# Shaping a minibinder against a galectin-9-like protein

The target is a galectin-9-like protein from the turtle family Emydidae, possibly a single domain of it: MVIISGTVHPTCDSFKIDFQCGSCPSPDVAFHFNPRFEEGGCVVCNTQERQNWGREERKDEMPFLKGHPFEIRVLVKHDSFQVAVNGKHFVEYKHRIPLSKVNYLSVSGGVDVAIISFQDTATRGAWSPRAAGISNPAFPPGL

The starting design is an 88-residue minibinder: MSLEEELREMLNNKPRISYDPKTDTVYFGELRIPLINPELAEKVVEKRVKFKKEVKDEVKENAKNPEKLAEIYEEIKRKVYEEIIREQ

Backbone model:
């Protein structure tokens, strides 16, 4: 599980959290999580492969408030990403890219990140899909 | 990859630093971290937040100077690197 805590800037138009494959200038993005405050607010989720976006999965709900703190919990399961915002389940996103390829986290846009916390087999006291007898871990151990 | 190499990778991406006068706040434009060393990634984020607070007046003073803002950001990256290495 990845926990991201921070604050949304009062002037934020959008921000994103990307679970991606490498750090090159145009990496494949396994899970793009993109809150957009414009036009009534929505959250867009998608995958990018070889610079091509797939089909968008949209939710017309905005759980984030400009100028306010947030907590995002991303539970990485064998079949999906489960996202909770401020302690409440928000979206589930099925894997389109093999989870074994995901090795970077990117956060950008109108937010300040205060804390990132990891809860996997390398993080003590955290629930882990692999430790629970679920299939492959959310992130590969080491390189 | 050594601890030093991992730190350099985490600190070597090119996030921007800027100042928002409406909220009197300094922010980074982007954070990129490898997921294979979670303890190091947690420390990097913690130290970046610390040094961002320390440079607030300098960033505010140079808010309209992108070249100076880039220099301030590079100095933060160096300070984060040095402090993490010192604590090992």
């Amino acid at each position: 599980m990845v926990i991201i805590s921070g604050t949304v800037h009062p002037t934020c138009d959008s921000f994103k959290i990307d679970f991606q494959c490498g750090s090159c200038p145009s990496p494949d993005v396994a899970f793009h999580f993109n809150p957009r405050f414009e036009e009534g607010g929505c959250v867009v989720c998608n995958t990018q492969e070889r610079q091509n976006w797939g089909r968008e999965e949209r939710k017309d709900e905005m759980p984030f408030l400009k100028g306010h703190p947030f907590e995002i919990r991303v539970l990485v399961k064998h079949d999906s990403f489960q996202v909770a915002v401020n302690g409440k389940h928000f979206v589930e996103y099925k894997h389109r890219i093999p989870l074994s390829k995901v090795n970077y986290l990117s956060v950008s846009g109108g937010v300040d990140v205060a804390i990132i916390s990891f809860q996997d087999t390398a993080t003590r006291g955290a629930w882990s899909p692999r430790a629970a007898g679920i299939s492959n871990p959310a992130f590969p151990p080491g390189l | 990859m050594s601890l030093e190499e991992e730190l350099r990778e985490m600190l070597n991406n090119k996030p921007r630093i800027s100042y928002d006068p409406k909220t009197d706040t300094v922010y980074f434009g982007e954070l990129r971290i490898p997921l294979i060393n979670p303890e190091l990634a947690e420390k990097v984020v913690e130290k970046r937040v610390k040094f961002k607070k320390e440079v607030k007046d300098e960033v505010k003073e140079n808010a309209k100077n992108p070249e100076k803002l880039a220099e301030i950001y590079e100095e933060i990256k160096r300070k984060v690197y040095e402090e993490i290495i010192r604590e090992q």

The site centers on an exposed strand edge of the target. In the starting design, the binder's second strand and the loop after it run along that edge, with Leu31, Ile33 and Leu35 forming backbone hydrogen bonds to the target's Val107, Leu105 and Asn103. The binder's second helix lies over the neighboring target stretch from Asp112 to Phe118.

All structures and outcomes here come from prediction, not measurement, and real binding may differ. Each candidate is compared with its parent, the best design up to that point. Mutations are always in the binder.

## 1. Position 34

How does predicted affinity change when proline 34 is mutated to arginine?

It falls sharply. In the parent, Pro34 sits in the second strand with its ring against the target's Tyr104. With arginine, the binder cannot be placed reliably. Proline restricts the backbone and offers a compact nonpolar surface to an aromatic ring, and a long, flexible, charged side chain probably gives up both advantages.

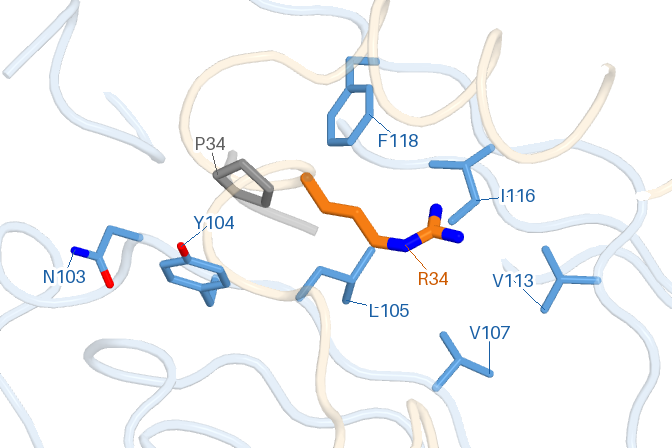
Proline 34 to arginine, overlaid on the parent's pose, with the old side chain gray, the new one orange and target residues, including Tyr104, blue. Only one of the repeated predictions is pictured each time, with dashes for its possible hydrogen bonds; the description keeps to bonds found in a majority of the models.

## 2. Position 36

Does changing isoleucine 36 to glutamate cost us any predicted binding?

No, predicted binding holds about steady, and the parent stays. Ile36, in the loop after the second strand, only grazes the target's Gly142. Glu36 is similarly peripheral, brushing the target's Asn103, Ala138 and Phe139. So little is buried here that a charge can presumably remain in water.

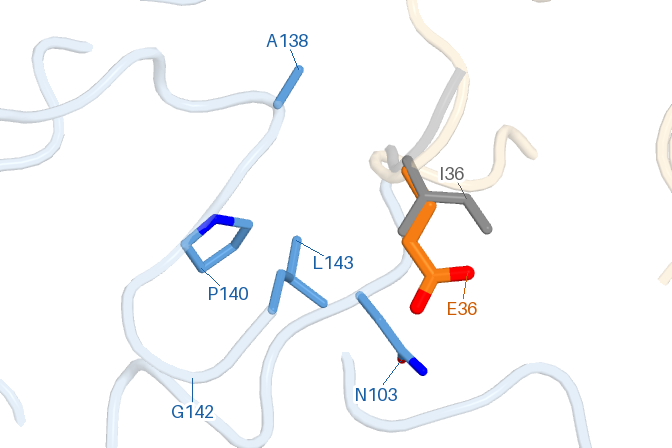
Isoleucine 36 to glutamate, with the target's Asn103, Ala138 and Gly142.

## 3. Positions 33 and 38

If a candidate with isoleucine 33 to asparagine and proline 38 to threonine were built, would it outbind the parent?

Probably not; it is predicted to fall far short. The parent's Ile33 nestles among the target's Leu105, Ile116 and Phe118, and Pro38 in the second helix also meets that phenylalanine. The candidate has no dependable bound structure. Polar groups would lose water on this greasy patch with little in return, though either mutation could be responsible.

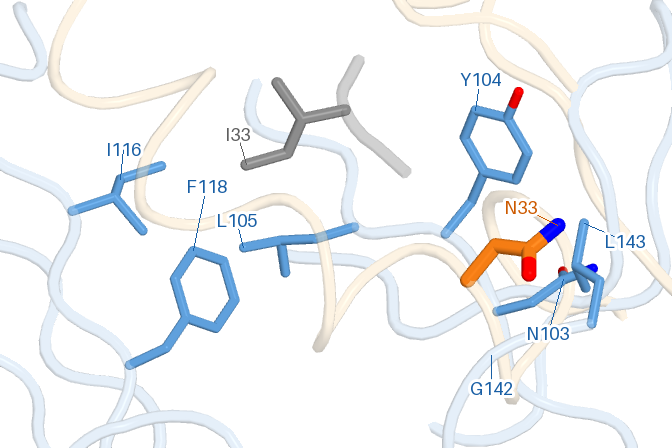
Isoleucine 33 to asparagine, overlaid on the parent's pose near the target's Leu105, Ile116 and Phe118.

## 4. Position 35

What happens to predicted affinity on changing leucine 35 to asparagine?

It drops steeply. Besides its backbone bond to the target's Asn103, Leu35 presses against the target's Tyr104, Leu105, Phe118 and Phe139. With asparagine, no convincing complex emerges. The two side chains are similar in size, so the likely problem is a polar amide in a largely aromatic, nonpolar pocket.

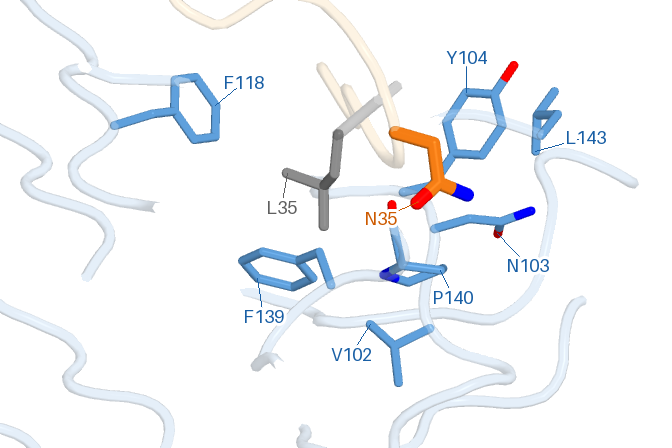
Leucine 35 to asparagine, overlaid on the parent's pose among the target's Asn103, Tyr104, Phe118 and Phe139.

## 5. Positions 27 and 32

Is there a predicted cost to pairing tyrosine 27 to phenylalanine with arginine 32 to tyrosine?

Yes, some predicted binding is lost. Both positions lie in the second strand. Phe27 keeps the tyrosine's contact with the target's His9 and adds Val111, while Tyr32 rests on the target's Ser106 as the arginine does. The binder's Ile36 also reaches the target's Ile134. A hydroxyl and a charge are gone, but the contacts do not explain the decline.

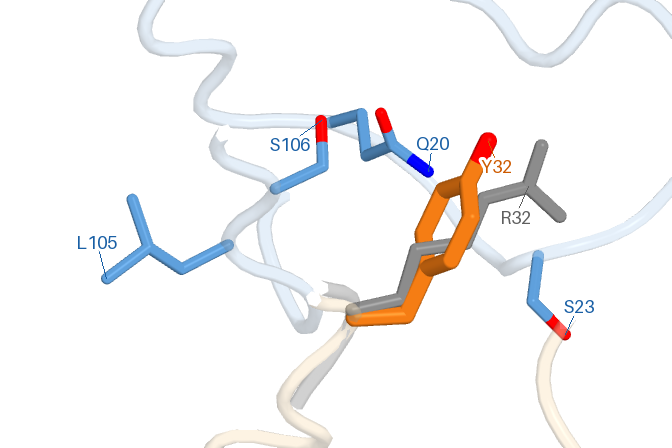
Arginine 32 to tyrosine, with the target's Gln20, Ser23, Leu105 and Ser106.

## 6. Positions 31 and 36

Would a candidate carrying leucine 31 to arginine and isoleucine 36 to leucine beat the parent?

Probably not; its predicted binding is far weaker. The parent's Leu31 pairs with the backbone of the target's Val107 and leans on Val113, whereas Ile36 hardly participates. The candidate finds no reliable placement. Since position 36 tolerates glutamate, a charge forced against the target's valines at position 31 is the likelier cause, though it is not tested alone.

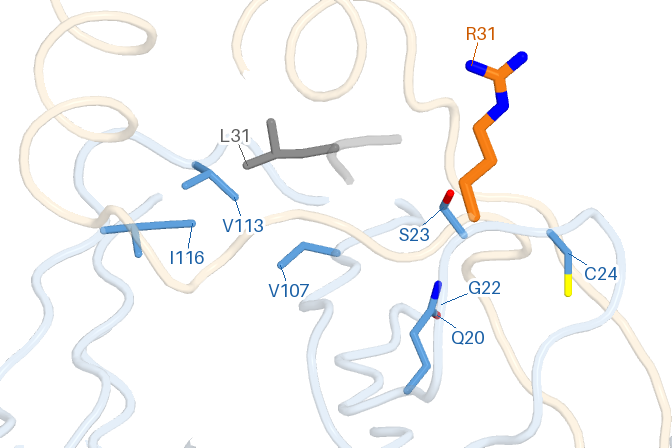
Leucine 31 to arginine, overlaid on the parent's pose near the target's Val107, Val113 and Ile116.

## 7. Positions 31 and 34

How does predicted affinity respond to leucine 31 to alanine together with proline 34 to arginine?

It falls a long way, and the bound arrangement becomes uncertain. Alanine would offer less cover for the target's Val113, and arginine removes the ring that lies against the target's Tyr104. Arg34 is already very damaging by itself, so this candidate says little about Ala31.

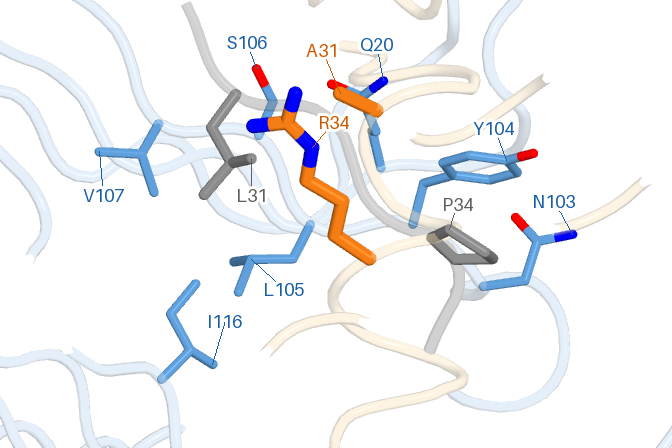
Leucine 31 to alanine and proline 34 to arginine, overlaid on the parent's pose beside the target's Tyr104 and Val107.

## 8. Positions 29 and 38

Do glycine 29 to alanine and proline 38 to leucine cost us anything in predicted binding?

No, the candidate gains predicted binding and becomes the parent, carrying both mutations forward. In the second strand, Ala29 skims the target's Val107, Ser108 and Gly109, just as glycine does. In the second helix, Leu38 retains proline's contact with the target's Phe118. Leucine may cover that ring better, or alanine may steady the backbone, but unchanged contact partners leave the credit undecided.

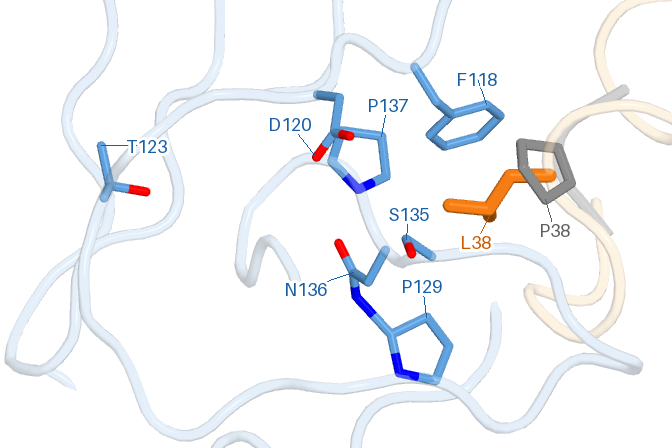
Proline 38 to leucine, with the target's Phe118, Pro129 and Pro137.

## 9. Position 22

Assuming the lysine 22 to glutamate candidate were built, would it bind better than the parent?

Most likely yes, by a wide predicted margin, so Glu22 is kept in the new parent. This loop position touches the target's Thr11 with either side chain. Nearby, the binder's Asp20 now contacts and hydrogen-bonds to the target's His9, while bonds from the binder's Glu9 to the target's Tyr104 and from its Glu30 to the target's Ser106 disappear. The charge reversal may help indirectly, by letting the loop settle with Asp20 facing the histidine.

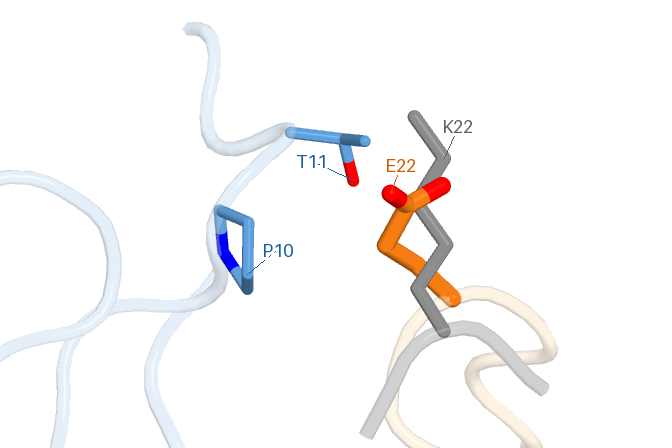
Lysine 22 to glutamate, beside the target's Pro10 and Thr11.

## 10. Position 34

What does proline 34 to glycine do to predicted affinity?

It lowers it greatly, leaving no trustworthy model of the complex. Glycine has no side chain to lay against the target's Tyr104, and it loosens the backbone between two residues that pair with the target's strand. With both a large and a tiny replacement faring badly, the proline ring itself seems to matter.

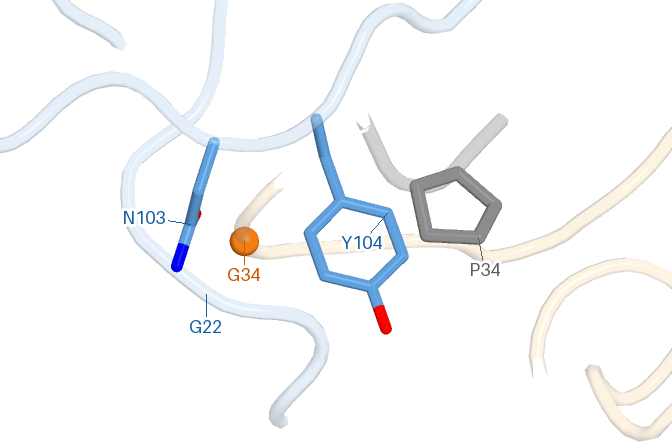
Proline 34 to glycine, overlaid on the parent's pose near the target's Asn103 and Tyr104.

## 11. Positions 32 and 35

Is predicted binding sacrificed by combining arginine 32 to glutamate with leucine 35 to isoleucine?

Yes, a great deal of it. Arg32 makes only glancing contact in this parent, whereas Glu32 hydrogen-bonds to the target's Gln20 and touches Ser23 and Tyr104. Ile35 keeps leucine's partners and backbone bond. However, the binder shifts, losing Asp20's bond to the target's His9 and the contacts of Glu30 and Val49 with the target's Ser108 and Ala114. Either the reversed charge or isoleucine's different branching could cause the displacement.

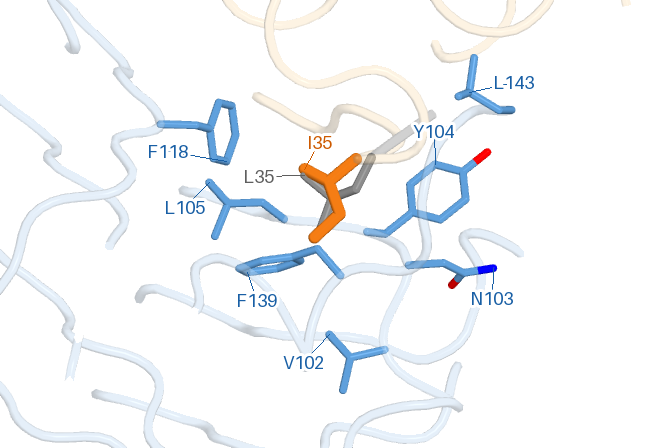
Leucine 35 to isoleucine, among the target's Asn103, Tyr104, Phe118 and Phe139.

## 12. Positions 45 and 49

Would valine 45 to leucine plus valine 49 to aspartate yield a tighter binder than the parent?

Probably not; the prediction puts it far behind. On the second helix, Leu45 still meets the target's Ile116, but Asp49 barely reaches the target's Ala114, which valine covers. Asp20 loses its bond to the target's His9, while the binder's Asn13 and Leu35 gain contacts with the target's Tyr104 and Trp127. A carboxylate facing a nonpolar surface is a plausible culprit, although Leu45 may contribute.

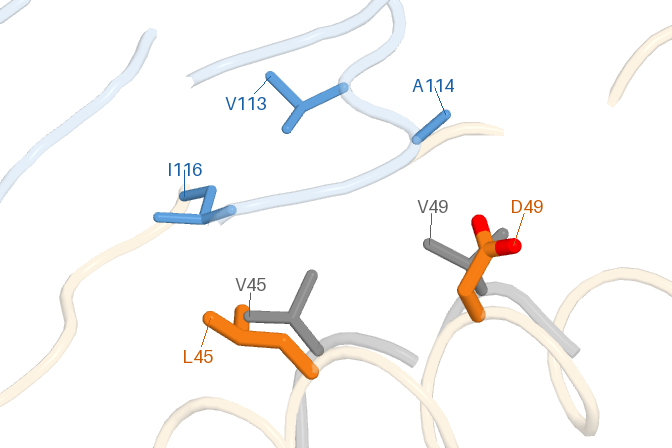
Valine 49 to aspartate and valine 45 to leucine, facing the target's Val113, Ala114 and Ile116.

## 13. Positions 27 and 42

How does predicted affinity move with tyrosine 27 to arginine and glutamate 42 to alanine?

It falls heavily. Arg27 hydrogen-bonds to the target's His9 but gives up tyrosine's contact with the target's Asp112. On the helix, Ala42 cannot replace glutamate's hydrogen bonds to the target's Ser117 and Phe118 backbone. The binder's Asp20 and Glu22 also leave the target's His9 and Thr11. New contacts elsewhere apparently do not compensate, and the two mutations cannot be judged separately.

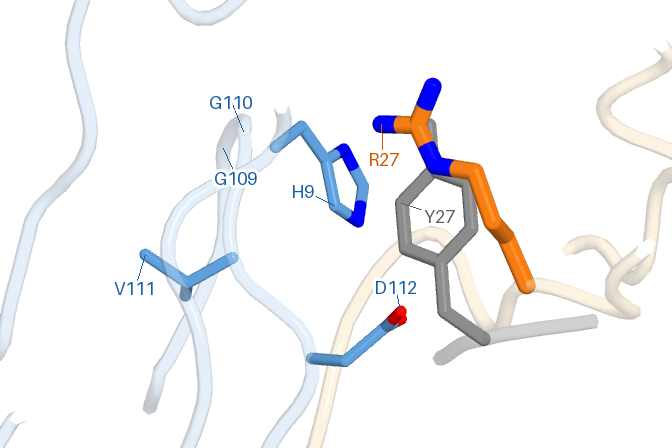
Tyrosine 27 to arginine, with the target's His9, Val111 and Asp112.

## 14. Position 52

Does lysine 52 to glutamate carry a price in predicted binding?

Yes, a large one. Lys52, on the second helix, forms a salt bridge with the target's Asp112, whereas Glu52 has no lasting contact. The binder shifts, and its Asp20 and Glu22 lose the target's His9 and Thr11, although its Glu9 regains a bond to the target's Tyr104. Turning attraction into repulsion probably dislodges this end of the interface.

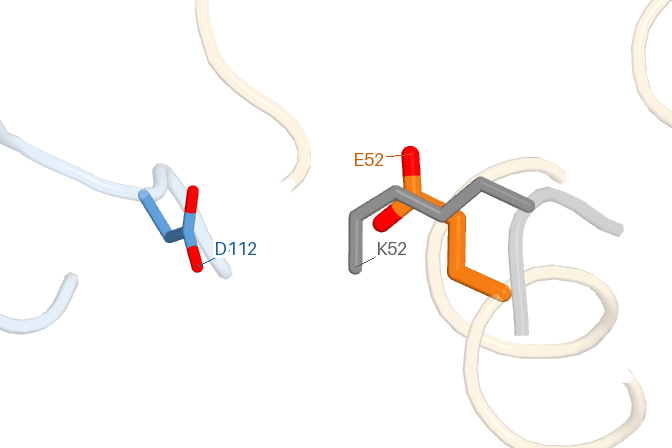
Lysine 52 to glutamate, opposite the target's Asp112.

## 15. Positions 34 and 36

If proline 34 to arginine were built together with isoleucine 36 to proline, would the candidate surpass the parent?

Probably not; it is expected to bind far less well. Here Arg34 does lie against the target's Tyr104, as does the binder's Asn13. Pro36 brushes the target's Asn103, where isoleucine has no steady partner. These contacts do not account for the drop, but the result fits the idea that position 34 needs proline's rigidity and that touching the tyrosine is insufficient.

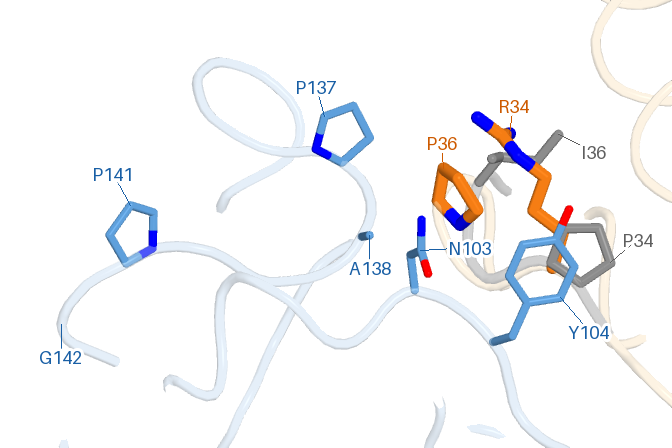
Proline 34 to arginine and isoleucine 36 to proline, near the target's Asn103 and Tyr104.

## 16. Positions 35 and 38

What change in predicted affinity follows from leucine 35 to alanine and leucine 38 to alanine?

A steep fall, with no credible bound arrangement. In the parent, both leucines cover the target's Phe118, and Leu35 also reaches the target's Tyr104 and Phe139. Two methyl groups probably cannot fill that space, which suggests that the patch needs bulk as well as nonpolar character. Each mutation's share is unknown.

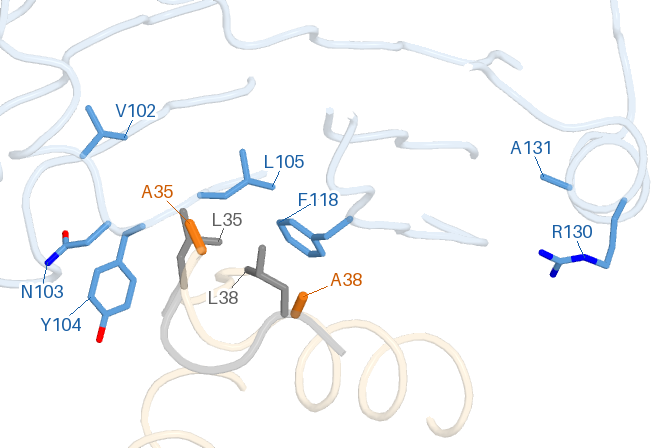
Leucine 35 to alanine and leucine 38 to alanine, around the target's Tyr104, Leu105 and Phe118.

## 17. Positions 22 and 36

Do we give up predicted binding with glutamate 22 to aspartate and isoleucine 36 to methionine?

Yes, predicted binding weakens. Asp22 keeps the charge but, being one carbon shorter, only grazes the target's Thr11. Met36 makes a faint contact with the target's Ser135. The binder's Arg32 gains a bond to the target's Ser23 backbone, and its Ile33 touches the target's Ile116. Reach at position 22 may therefore matter, though methionine cannot be excluded as the cause.

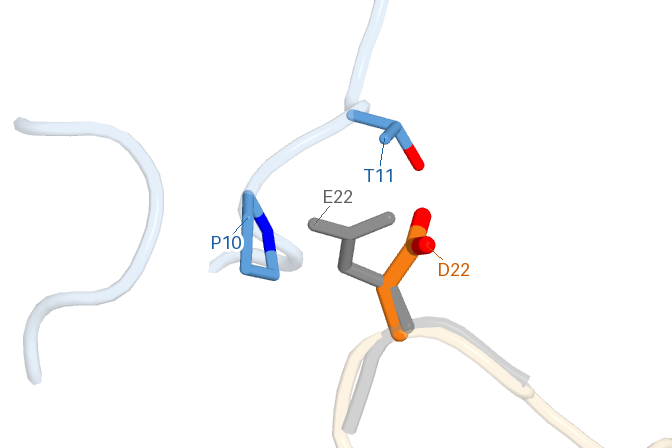
Glutamate 22 to aspartate, beside the target's Pro10 and Thr11.

## 18. Positions 28 and 35

Would a candidate with phenylalanine 28 to histidine and leucine 35 to tyrosine outperform the parent?

Probably not; predicted binding is much poorer, and the binder's placement is unresolved. The parent's Phe28, in the second strand, scarcely touches the target's Val111, while Leu35 is enclosed by the target's aromatic rings. Tyrosine may be too large or too polar for that pocket, and histidine might also disturb the binder's own fold.

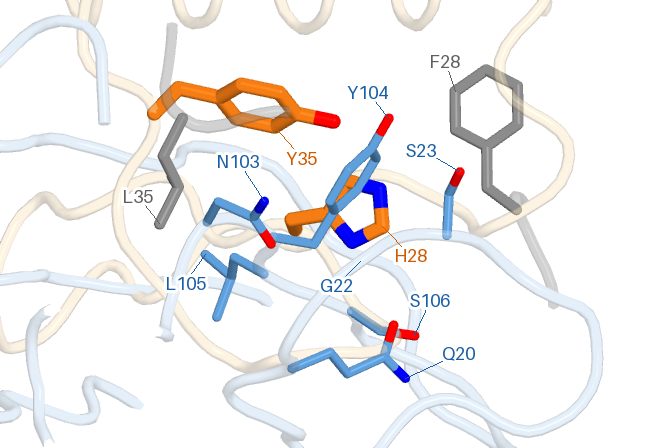
Leucine 35 to tyrosine and phenylalanine 28 to histidine, overlaid on the parent's pose near the target's Asn103, Tyr104 and Leu105.

## 19. Position 49

How is predicted affinity affected by valine 49 to threonine?

It falls markedly. Thr49 keeps valine's contact with the target's Ala114 and adds a hydrogen bond to its backbone. Yet the binder's Asp20 and Glu22 lose the target's His9 and Thr11, even as contacts appear with the target's Tyr104, Ile115 and Ile116. Threonine has nearly valine's shape, so its hydroxyl may nudge the interface out of alignment. Together with the aspartate candidate, this suggests a preference for a nonpolar side chain.

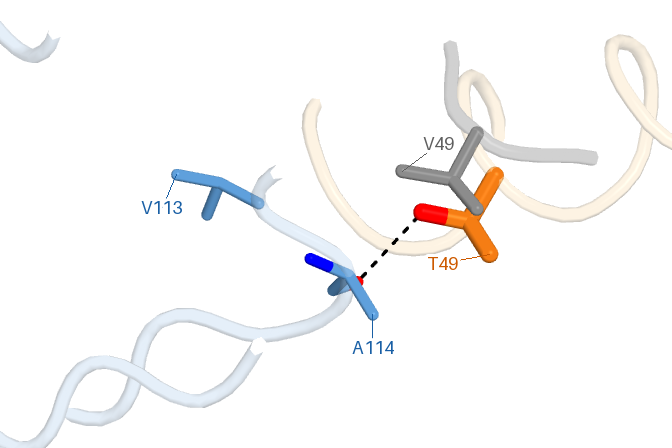
Valine 49 to threonine, against the target's Val113 and Ala114.

## The best design

Candidate 9 is the best overall, with a confidently modelled interface and far stronger predicted binding than the start. It carries lysine 22 to glutamate, glycine 29 to alanine and proline 38 to leucine.

Its sequence is: MSLEEELREMLNNKPRISYDPETDTVYFAELRIPLINLELAEKVVEKRVKFKKEVKDEVKENAKNPEKLAEIYEEIKRKVYEEIIREQ

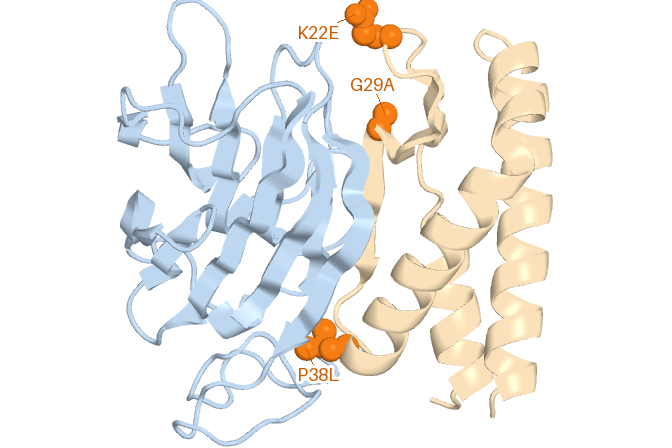
The final complex, with the target pale blue, the binder pale orange and the side chains that differ from the start as orange spheres.

## What this target wants

The predictions favor a binder that extends the target's sheet. In the final model, the binder's Ala29, Leu31, Ile33 and Leu35 pair with the backbone of the target's Gly109, Val107, Leu105 and Asn103.

They favor medium-sized nonpolar side chains at binder positions 31, 33, 35 and 38, covering the target's Val113, Leu105, Phe118 and Phe139, with Pro34 against the target's Tyr104. The binder's Val45 and Val49 continue that surface over the target's Ile116 and Ala114. Single mutations support Pro34, Leu35 and Val49 directly, while the case for the others rests on contacts and paired mutations.

Around this core, the predictions favor matched polar groups: the binder's Lys52 opposite the target's Asp112, its Glu42 bonding to the target's Ser117 and Phe118 backbone, and its Glu22 beside the target's Thr11, with Asp20 bonding to the target's His9. Binder position 36 appears more forgiving.

They disfavor replacing Pro34, putting polar groups on the nonpolar face, shrinking the two leucines over the target's Phe118, and placing an acid opposite the target's Asp112. A new hydrogen bond is no assurance of better predicted binding, especially when contacts elsewhere are lost with it.